The target is a DUF3168 domain-containing protein from Pseudomonadota, possibly a single domain of it: MYPPVFELLSASSTVAGYVDERIYPHGYAPQRVTVPYVTWDVMGGAPENNLTAVPDTDSIVVRVRVWSDDAQAIYAIGQAVRDCLEPEAHMEDVPMTGRDPETLRAWLAMTFRFWTARFDATSSSS

The starting design is a 64-residue minibinder: SLEEMLKIKKEIKELIEEGLSGEEIVEKFRKEGYSAKYIEYLIFLVIVEEMIRQNDEYIKRKQQ

Predicted complex (target, then binder):
């Protein structure tokens, strides 16, 4: 039905070991949030390569970002996120990294396509 | 209008929860004279808003 990004991430013991339950929609992280943490946002827009740009409730693209004060930690946390989400979604694009110049937090961003019909057929990964 | 938009979004949410695909929802509203692109955008908003609501409700439960 809806991509269960928070549910999947919060249920992973590996992800929780790094970020606990500090998983937020973009713009919703508390001002004094503890690092590391995760944010997500749904990428809008029509598929420009389709003749009919029909958003299907079966296919939603979510960008997930990992944030940390430790620039090397984002790769381990990012791998945990990827391991958690890839059984349910397809990672598109190469992961991107950077650093926020104001807070000096390192970030790693990954993009996942969710087909919500896969959640309805929970017994198969066909 | 805002009132019309909110009514359509409520119907879209109900249809998604009933299991209709995006194509089925768009077709339903196209038959009522709405633009496909407009309905596609509203479907997207409904999905995003619900994902945010679910995440926010979990955070509030943990804070209590």
């Amino acid at each position: 039905m809806y991509p269960p990004v928070f549910e999947l991430l919060s249920a992973s013991s590996t992800v929780a070991g790094y970020v606990d339950e500090r998983i937020y929609p973009h713009g919703y992280a508390p001002q004094r949030v503890t690092v590391p943490y995760v944010t997500w946002d749904v990428m809008g827009g029509a598929p420009e390569n389709n003749l009919t740009a029909v958003p299907d409730t079966d296919s939603i693209v979510v960008r997930v970002r990992v944030w940390s004060d430790d620039a090397q930690a984002i790769y381990a946390i990012g791998q945990a996120v990827r391991d958690c989400l890839e059984p349910e979604a397809h990672m598109e694009d190469v992961p991107m990294t950077g650093r926020d110049p104001e807070t000096l937090r390192a970030w790693l961003a990954m993009t996942f396509r969710f087909w919500t019909a896969r959640f309805d057929a929970t017994s198969s990964s066909s | 209008s805002l009132e019309e938009m909110l009514k359509i979004k409520k119907e879209i949410k109900e249809l998604i929860e009933e299991g209709l695909s995006g194509e089925e929802i768009v077709e339903k509203f196209r038959k009522e004279g709405y633009s496909a692109k407009y309905i596609e955008y509203l479907i997207f908003l409904v999905i995003v808003e619900e994902m945010i609501r679910q995440n926010d409700e979990y955070i509030k439960r943990k804070q209590q």

The site runs from the target's N-terminal residues (Tyr2, Pro3, Phe6), across strands bearing Pro25, Trp40, Val42 and Ile60, to a loop spanning Ala53 to Thr57. The binder lays its third helix along this largely nonpolar surface, while the backbone of its Leu20 and Gly22 hydrogen-bonds to target Thr57. All structures and shifts in binding described here come from computation, not experiment. Changes are always in the binder, and each design is compared with the running best, initially the starting sequence.

Design 1 carries E17V, E40K, I47M and M51S and scores far below the start. No reliable placement on the target emerges, so only the original contacts can be read. Binder Met51 lies among target Tyr2, Pro3, Trp40 and Val42, and a short, polar serine would probably leave that space unfilled, although the other changes may contribute.

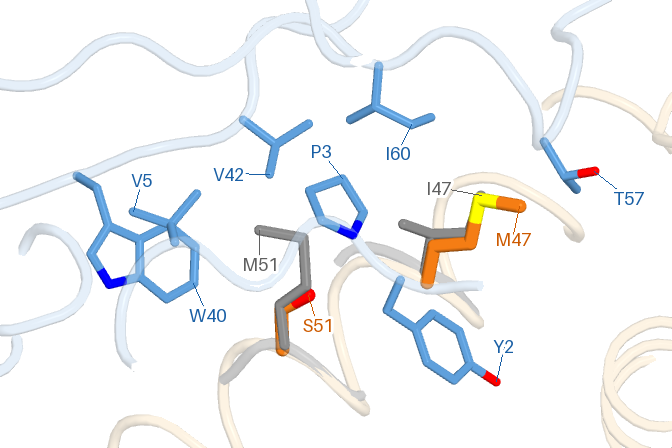
M51S and I47M, overlaid on the earlier pose near target Tyr2, Trp40, Val42 and Ile60, with old side chains gray, new ones orange and target residues blue. Dashes in these pictures mark polar contacts in a single prediction; the text follows the consensus of the predictions, so the two can differ.

With E40Y, F44M, I52F and N55P, predicted affinity is much lower and the binding mode is uncertain. Binder Asn55 sits within the third helix, against target Phe6 and Trp40. Proline lacks the amide hydrogen that a helix needs and may distort it. Binder position 44 also loses the ring that covered target Val42 to Gly44.

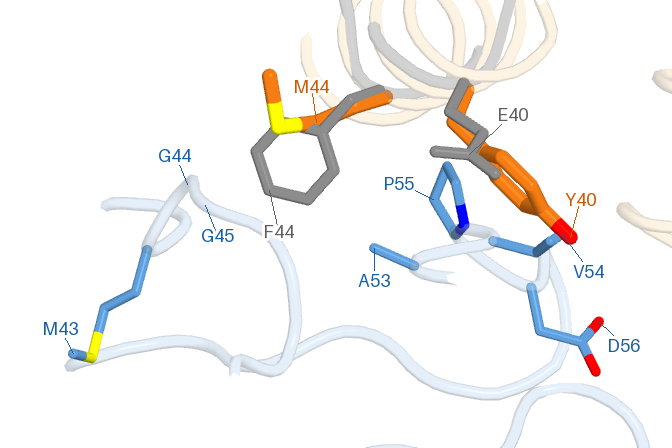
F44M and E40Y, overlaid on the earlier pose beside target Met43 to Gly45 and Ala53 to Asp56.

The pair I47S and N55L is predicted to destabilize the complex severely, leaving no trustworthy model. Serine would give up most of the nonpolar contact between binder Ile47 and target Tyr2 and Ile60, while leucine removes a polar group beside target Trp40. Either could be responsible.

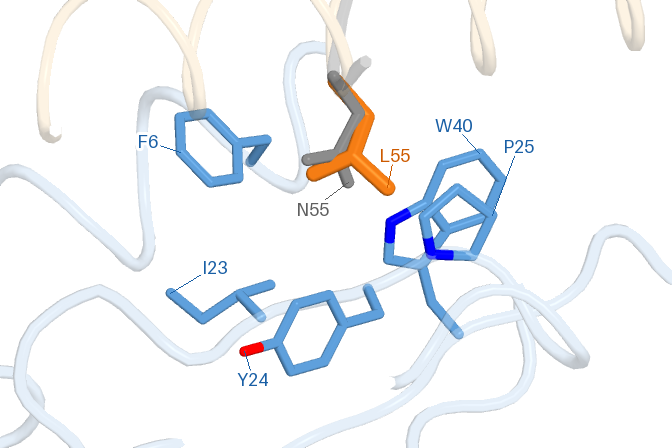
N55L, overlaid on the earlier pose near target Phe6, Ile23, Pro25 and Trp40.

Design 4 combines E40D, M51I and I59A, and it scores far below the start, with its orientation unresolved. Binder Ile59 had no consistent target contact to lose. Isoleucine at 51 remains hydrophobic but branches close to the backbone, so it may not reach between target Pro3 and Trp40 as methionine does.

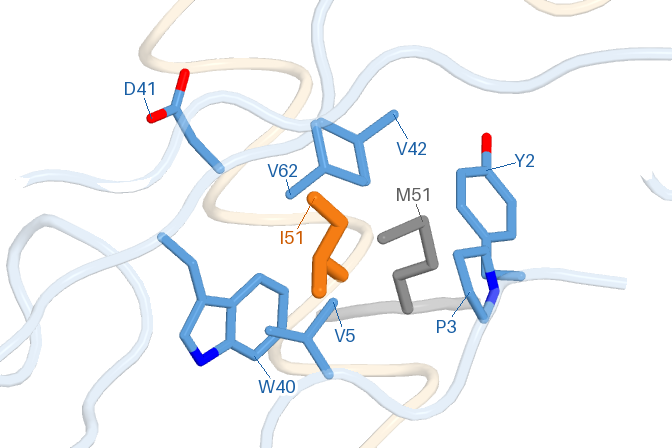
M51I with target Tyr2, Pro3, Trp40 and Val42.

I16T, E50K and K62V together give a much lower predicted affinity and no dependable docking. Binder Ile16 rested on target Thr57, binder Glu50 lay against target Tyr2, and binder Lys62 formed a salt bridge with target Glu21. Valine cannot keep that ion pair, but its share of the loss is unknown.

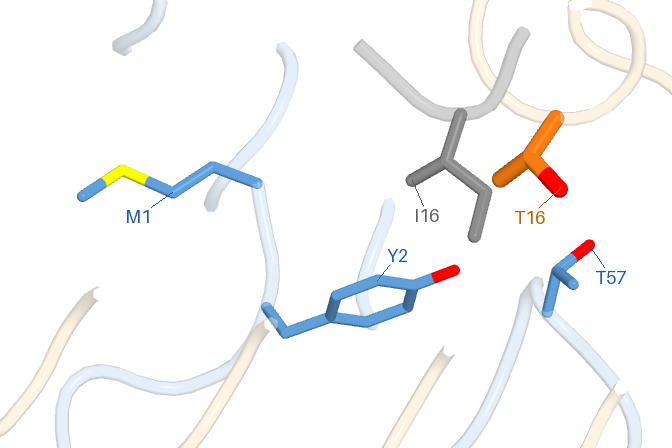
I16T beside target Met1, Tyr2 and Thr57.

Design 6 introduces E17K, E40Q and M51F, which are predicted to destabilize the complex greatly. Its position on the target is undetermined. A rigid phenyl ring may fit poorly where the flexible binder Met51 lay, though the changes facing target Met1 and Ala53 to Pro55 cannot be excluded.

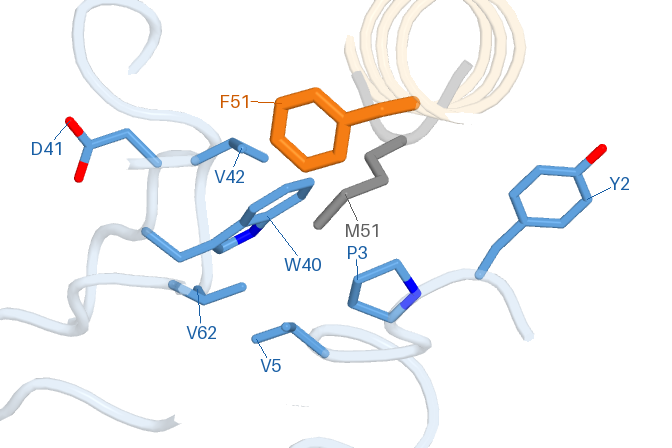
M51F among target Tyr2, Pro3, Trp40 and Val42.

For I52W with Y58F, the design scores far below the start and adopts no credible binding mode. Binder Ile52 met target Pro25 and Tyr28, where a large indole could be crowded. The second change keeps an aromatic ring for target Phe6 and removes only a hydroxyl, making tryptophan the likelier cause.

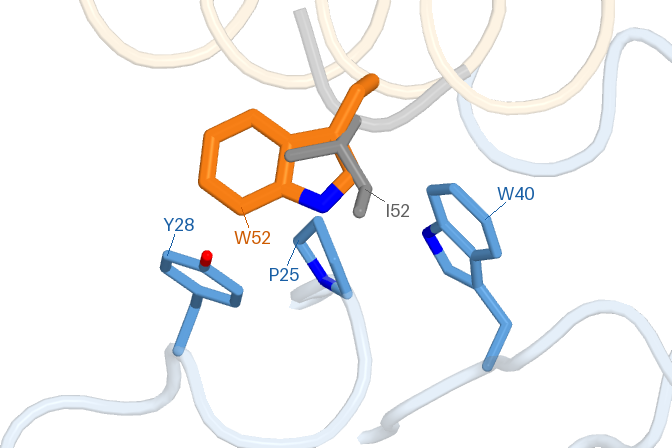
I52W next to target Pro25, Tyr28 and Trp40.

Predicted affinity is much lower with E40F, V46W, I47N and I52M, and the modelled complex is unreliable. Asparagine puts a polar amide where binder Ile47 met target Tyr2 and Ile60. Large rings also replace binder Glu40, against the Ala53 to Pro55 stretch of the target, and binder Val46, which only grazed target Tyr2.

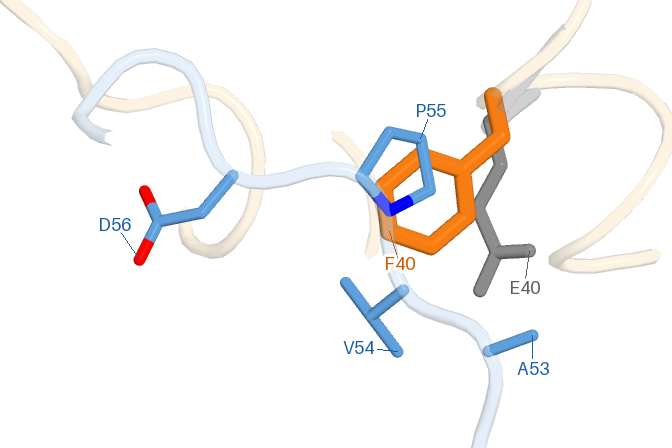
E40F, overlaid on the earlier pose beside target Ala53 to Asp56.

Design 9 pairs F44Y with N55Q and scores far above the start, becoming the running best. Binder Gln55 keeps the contact with target Phe6 and adds hydrogen bonds to target Trp40 and the backbone of target Ile23. Its extra methylene presumably brings the amide within reach of both. Binder Tyr44 stays on target Val42 and Gly44 but leaves Met43, while binder Ile47 and Ile52 gain contacts with target Val42 and Trp40, respectively. The new hydrogen bonds offer a plausible explanation, though neither change is tested alone.

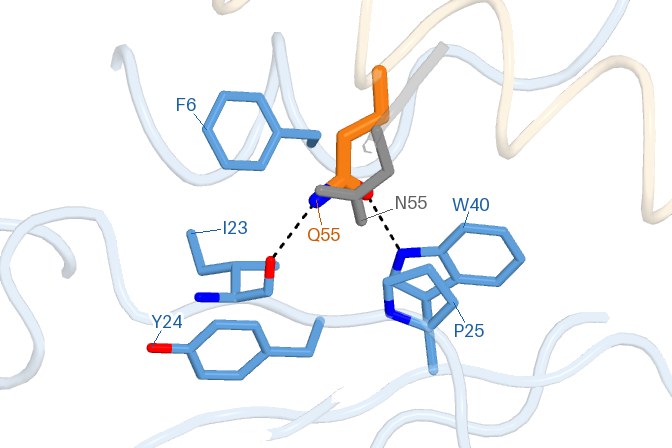
N55Q with target Phe6, Ile23, Pro25 and Trp40.

Adding E17D, E23R, E40W and M51Q to design 9 is predicted to destabilize the complex sharply, and no clear arrangement remains. Binder Glu17 and Glu23 made only glancing contacts. Glutamine at 51 approximates methionine's length but brings a polar tip into a hydrophobic cluster, and tryptophan at 40 may crowd target Pro55.

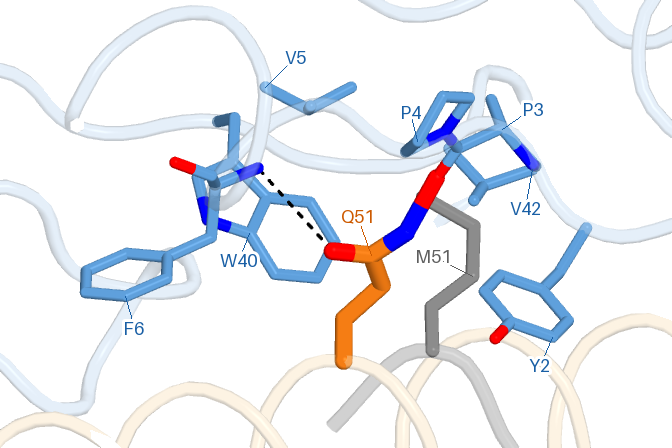
M51Q near target Tyr2, Pro3, Phe6, Trp40 and Val42.

Design 11, with K28L, M51F, Q55L and I59L, scores far below the running best and cannot be placed with confidence. Leucine at 55 can form neither of glutamine's hydrogen bonds, and phenylalanine again replaces binder Met51. Binder Ile59 touched target Phe6, whereas binder Lys28 had no stable partner on the target.

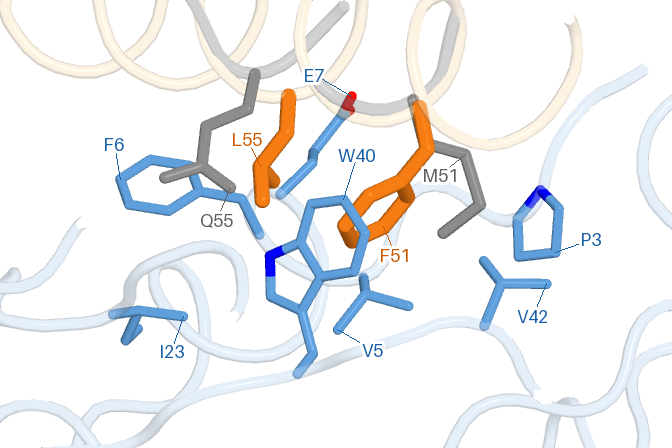
M51F and Q55L, overlaid on the earlier pose near target Pro3, Phe6, Ile23 and Trp40.

I47M, V48Q and Q63N yield a higher predicted affinity, and design 12 becomes the running best. Binder Val48 simply rested on target Val42, whereas Gln48 also contacts target Asp41 and hydrogen-bonds to the Val42 backbone, a useful role for an amide beside a strand. Binder Met47 keeps target Ile60 and trades Tyr2 and Val42 for Thr57. Binder Tyr44 exchanges target Val42 for Pro55, and binder Ile16 loses its contacts with target Tyr2 and Thr57. Position 63 stays out of the interface, so the gain probably arises at 47 or 48. The presence of I47M here suggests that other changes drove the loss in design 1.

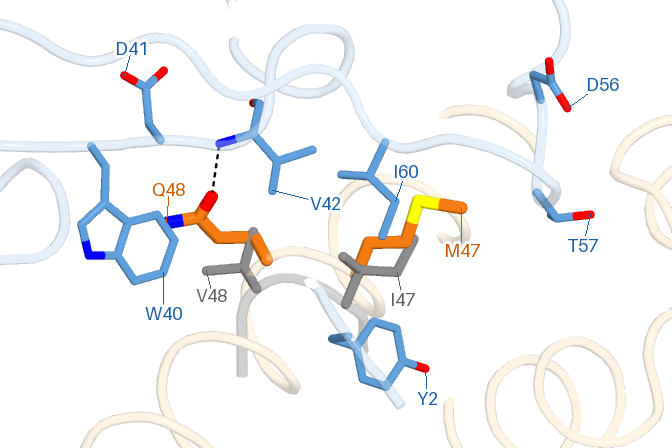
I47M and V48Q with target Tyr2, Asp41, Val42, Thr57 and Ile60.

Design 13 makes L20V, S21D, I43T and I52V and scores about level with the running best, which is retained. All four positions keep their partners, and binder Gln55 adds a contact with target Pro25. The hydrogen bond from binder position 20 to target Thr57 uses the backbone, which may explain its indifference to the side chain. Binder Val52 still reaches target Pro25, Tyr28 and Trp40.

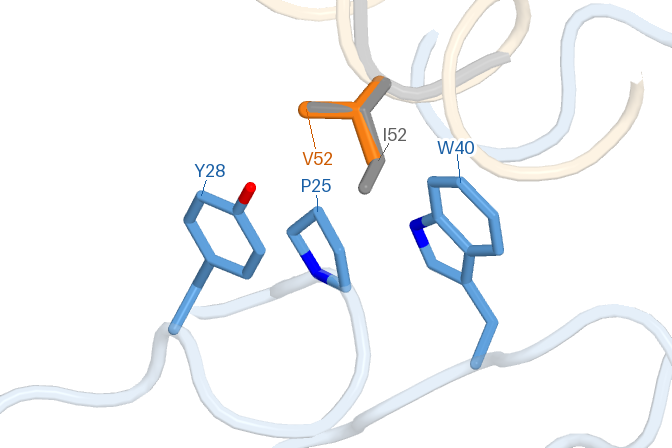
I52V against target Pro25, Tyr28 and Trp40.

The combination of E40Y, M51Y and Y58N is predicted to destabilize the complex heavily, with no convincing pose. Tyrosine may be too bulky both at binder position 40, beside target Val54 and Pro55, and at 51, by then among target Tyr2, Pro3, Trp40 and Val62. Asparagine at 58 removes the ring that lay on target Phe6 and Glu7.

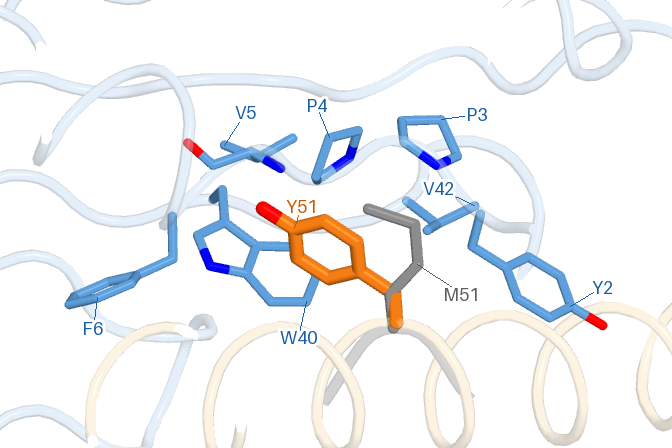
M51Y, overlaid on the earlier pose among target Tyr2, Pro3, Trp40 and Val42.

With Q48I, M51V and Q55L, predicted affinity falls far below that of the running best, and the docking is again uncertain. The side chains of both glutamines lose their ability to hydrogen-bond, and valine shortens the reach of binder position 51. Extra hydrophobicity at 48 and 55 apparently does not compensate.

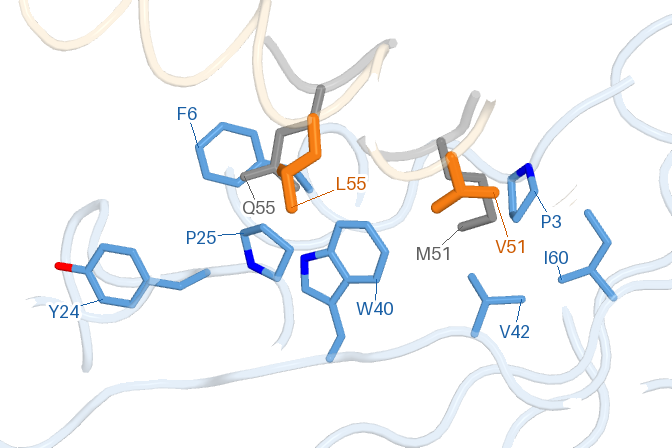
M51V and Q55L near target Pro3, Phe6, Pro25, Trp40 and Val42.

Design 16 contains E17N, G22A, E23D and E40A and scores below the running best, though it can still be placed on the target. Binder Ala22 touches target Thr57, but the backbone hydrogen bonds to that residue from binder positions 20 and 22 both disappear, perhaps because the added methyl holds the loop away. Binder Asp23 only brushes target Val54, Ala40 keeps target Pro55 but not Val54, and binder Ile43 loses target Pro55. Position 17 makes no lasting contact either way.

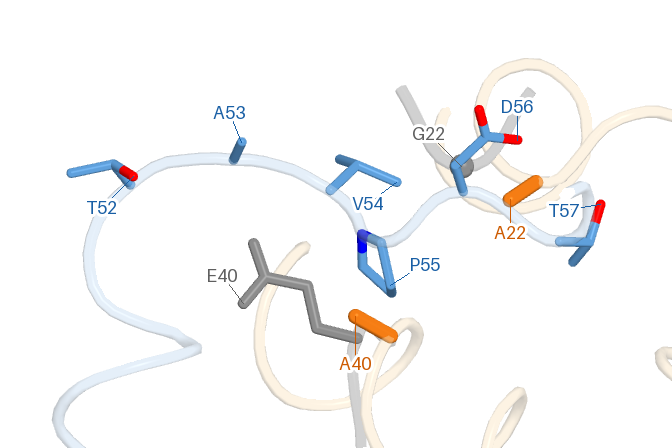
E40A and G22A along target Thr52 to Thr57.

E40S, Y41S, I43V and I52V are predicted to stabilize the complex, making design 17 the running best. Binder Ser40 keeps target Pro55 while losing Val54, binder Val43 and Val52 preserve their contacts, and position 41 remains off the interface. Elsewhere, binder Tyr44 gains a hydrogen bond to the backbone of target Asp56, and binder Met51 and Gln55 pick up target Val42 and Pro25, respectively. Smaller side chains may let the helix settle against the target loop, but no single change can be credited.

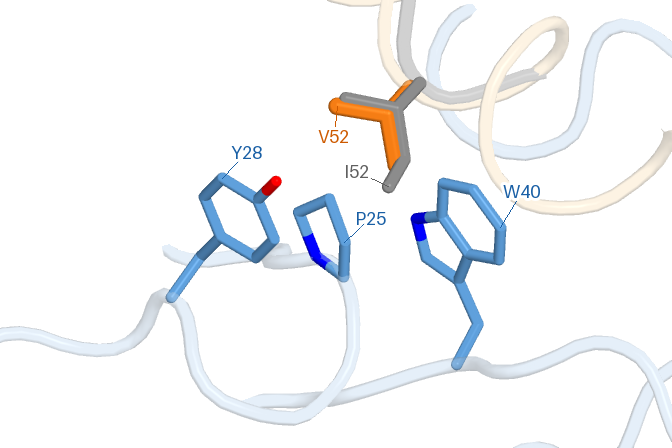
I52V beside target Pro25, Tyr28 and Trp40.

Design 17 is the best overall. It carries the changes of designs 9, 12 and 17, scores far above the start and has a confidently modelled interface.

Its sequence is: SLEEMLKIKKEIKELIEEGLSGEEIVEKFRKEGYSAKYISSLVYLVMQEEMVRQQDEYIKRKNQ

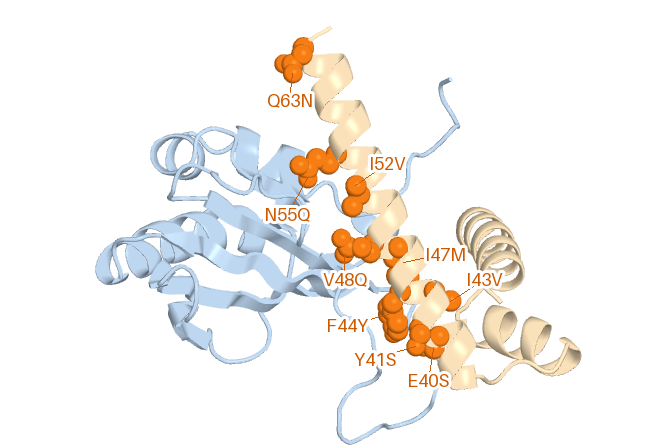
The final complex, with the target pale blue, the binder pale orange and side chains that differ from the start as orange spheres.

The predictions favor a helix that combines nonpolar packing with hydrogen bonds to the target backbone. At its center, binder Met51 supplies a flexible hydrophobic chain for target Tyr2, Pro3, Trp40 and Val42. Every design replacing it scores far lower, although each includes other changes. Binder position 47 suits a nonpolar residue against target Ile60. Glutamines at 48 and 55 reach the backbone of target Val42 and Ile23, with Gln55 also bonding to target Trp40, and binder Tyr44 reaches the backbone of target Asp56.

Around this core, the predictions favor serine at binder position 40 and valine at 43 against target Pro55, valine or isoleucine at 52 against target Pro25 and Tyr28, and glycine at 22 for the backbone bond to target Thr57. Binder Tyr58 on target Phe6 and binder Lys62 paired with target Glu21 are worth retaining. On the evidence of these combined changes, the things to avoid are aromatic rings at binder positions 40, 51 and 52, small polar residues at 47, proline within the helix, and purely nonpolar replacements for the two glutamines.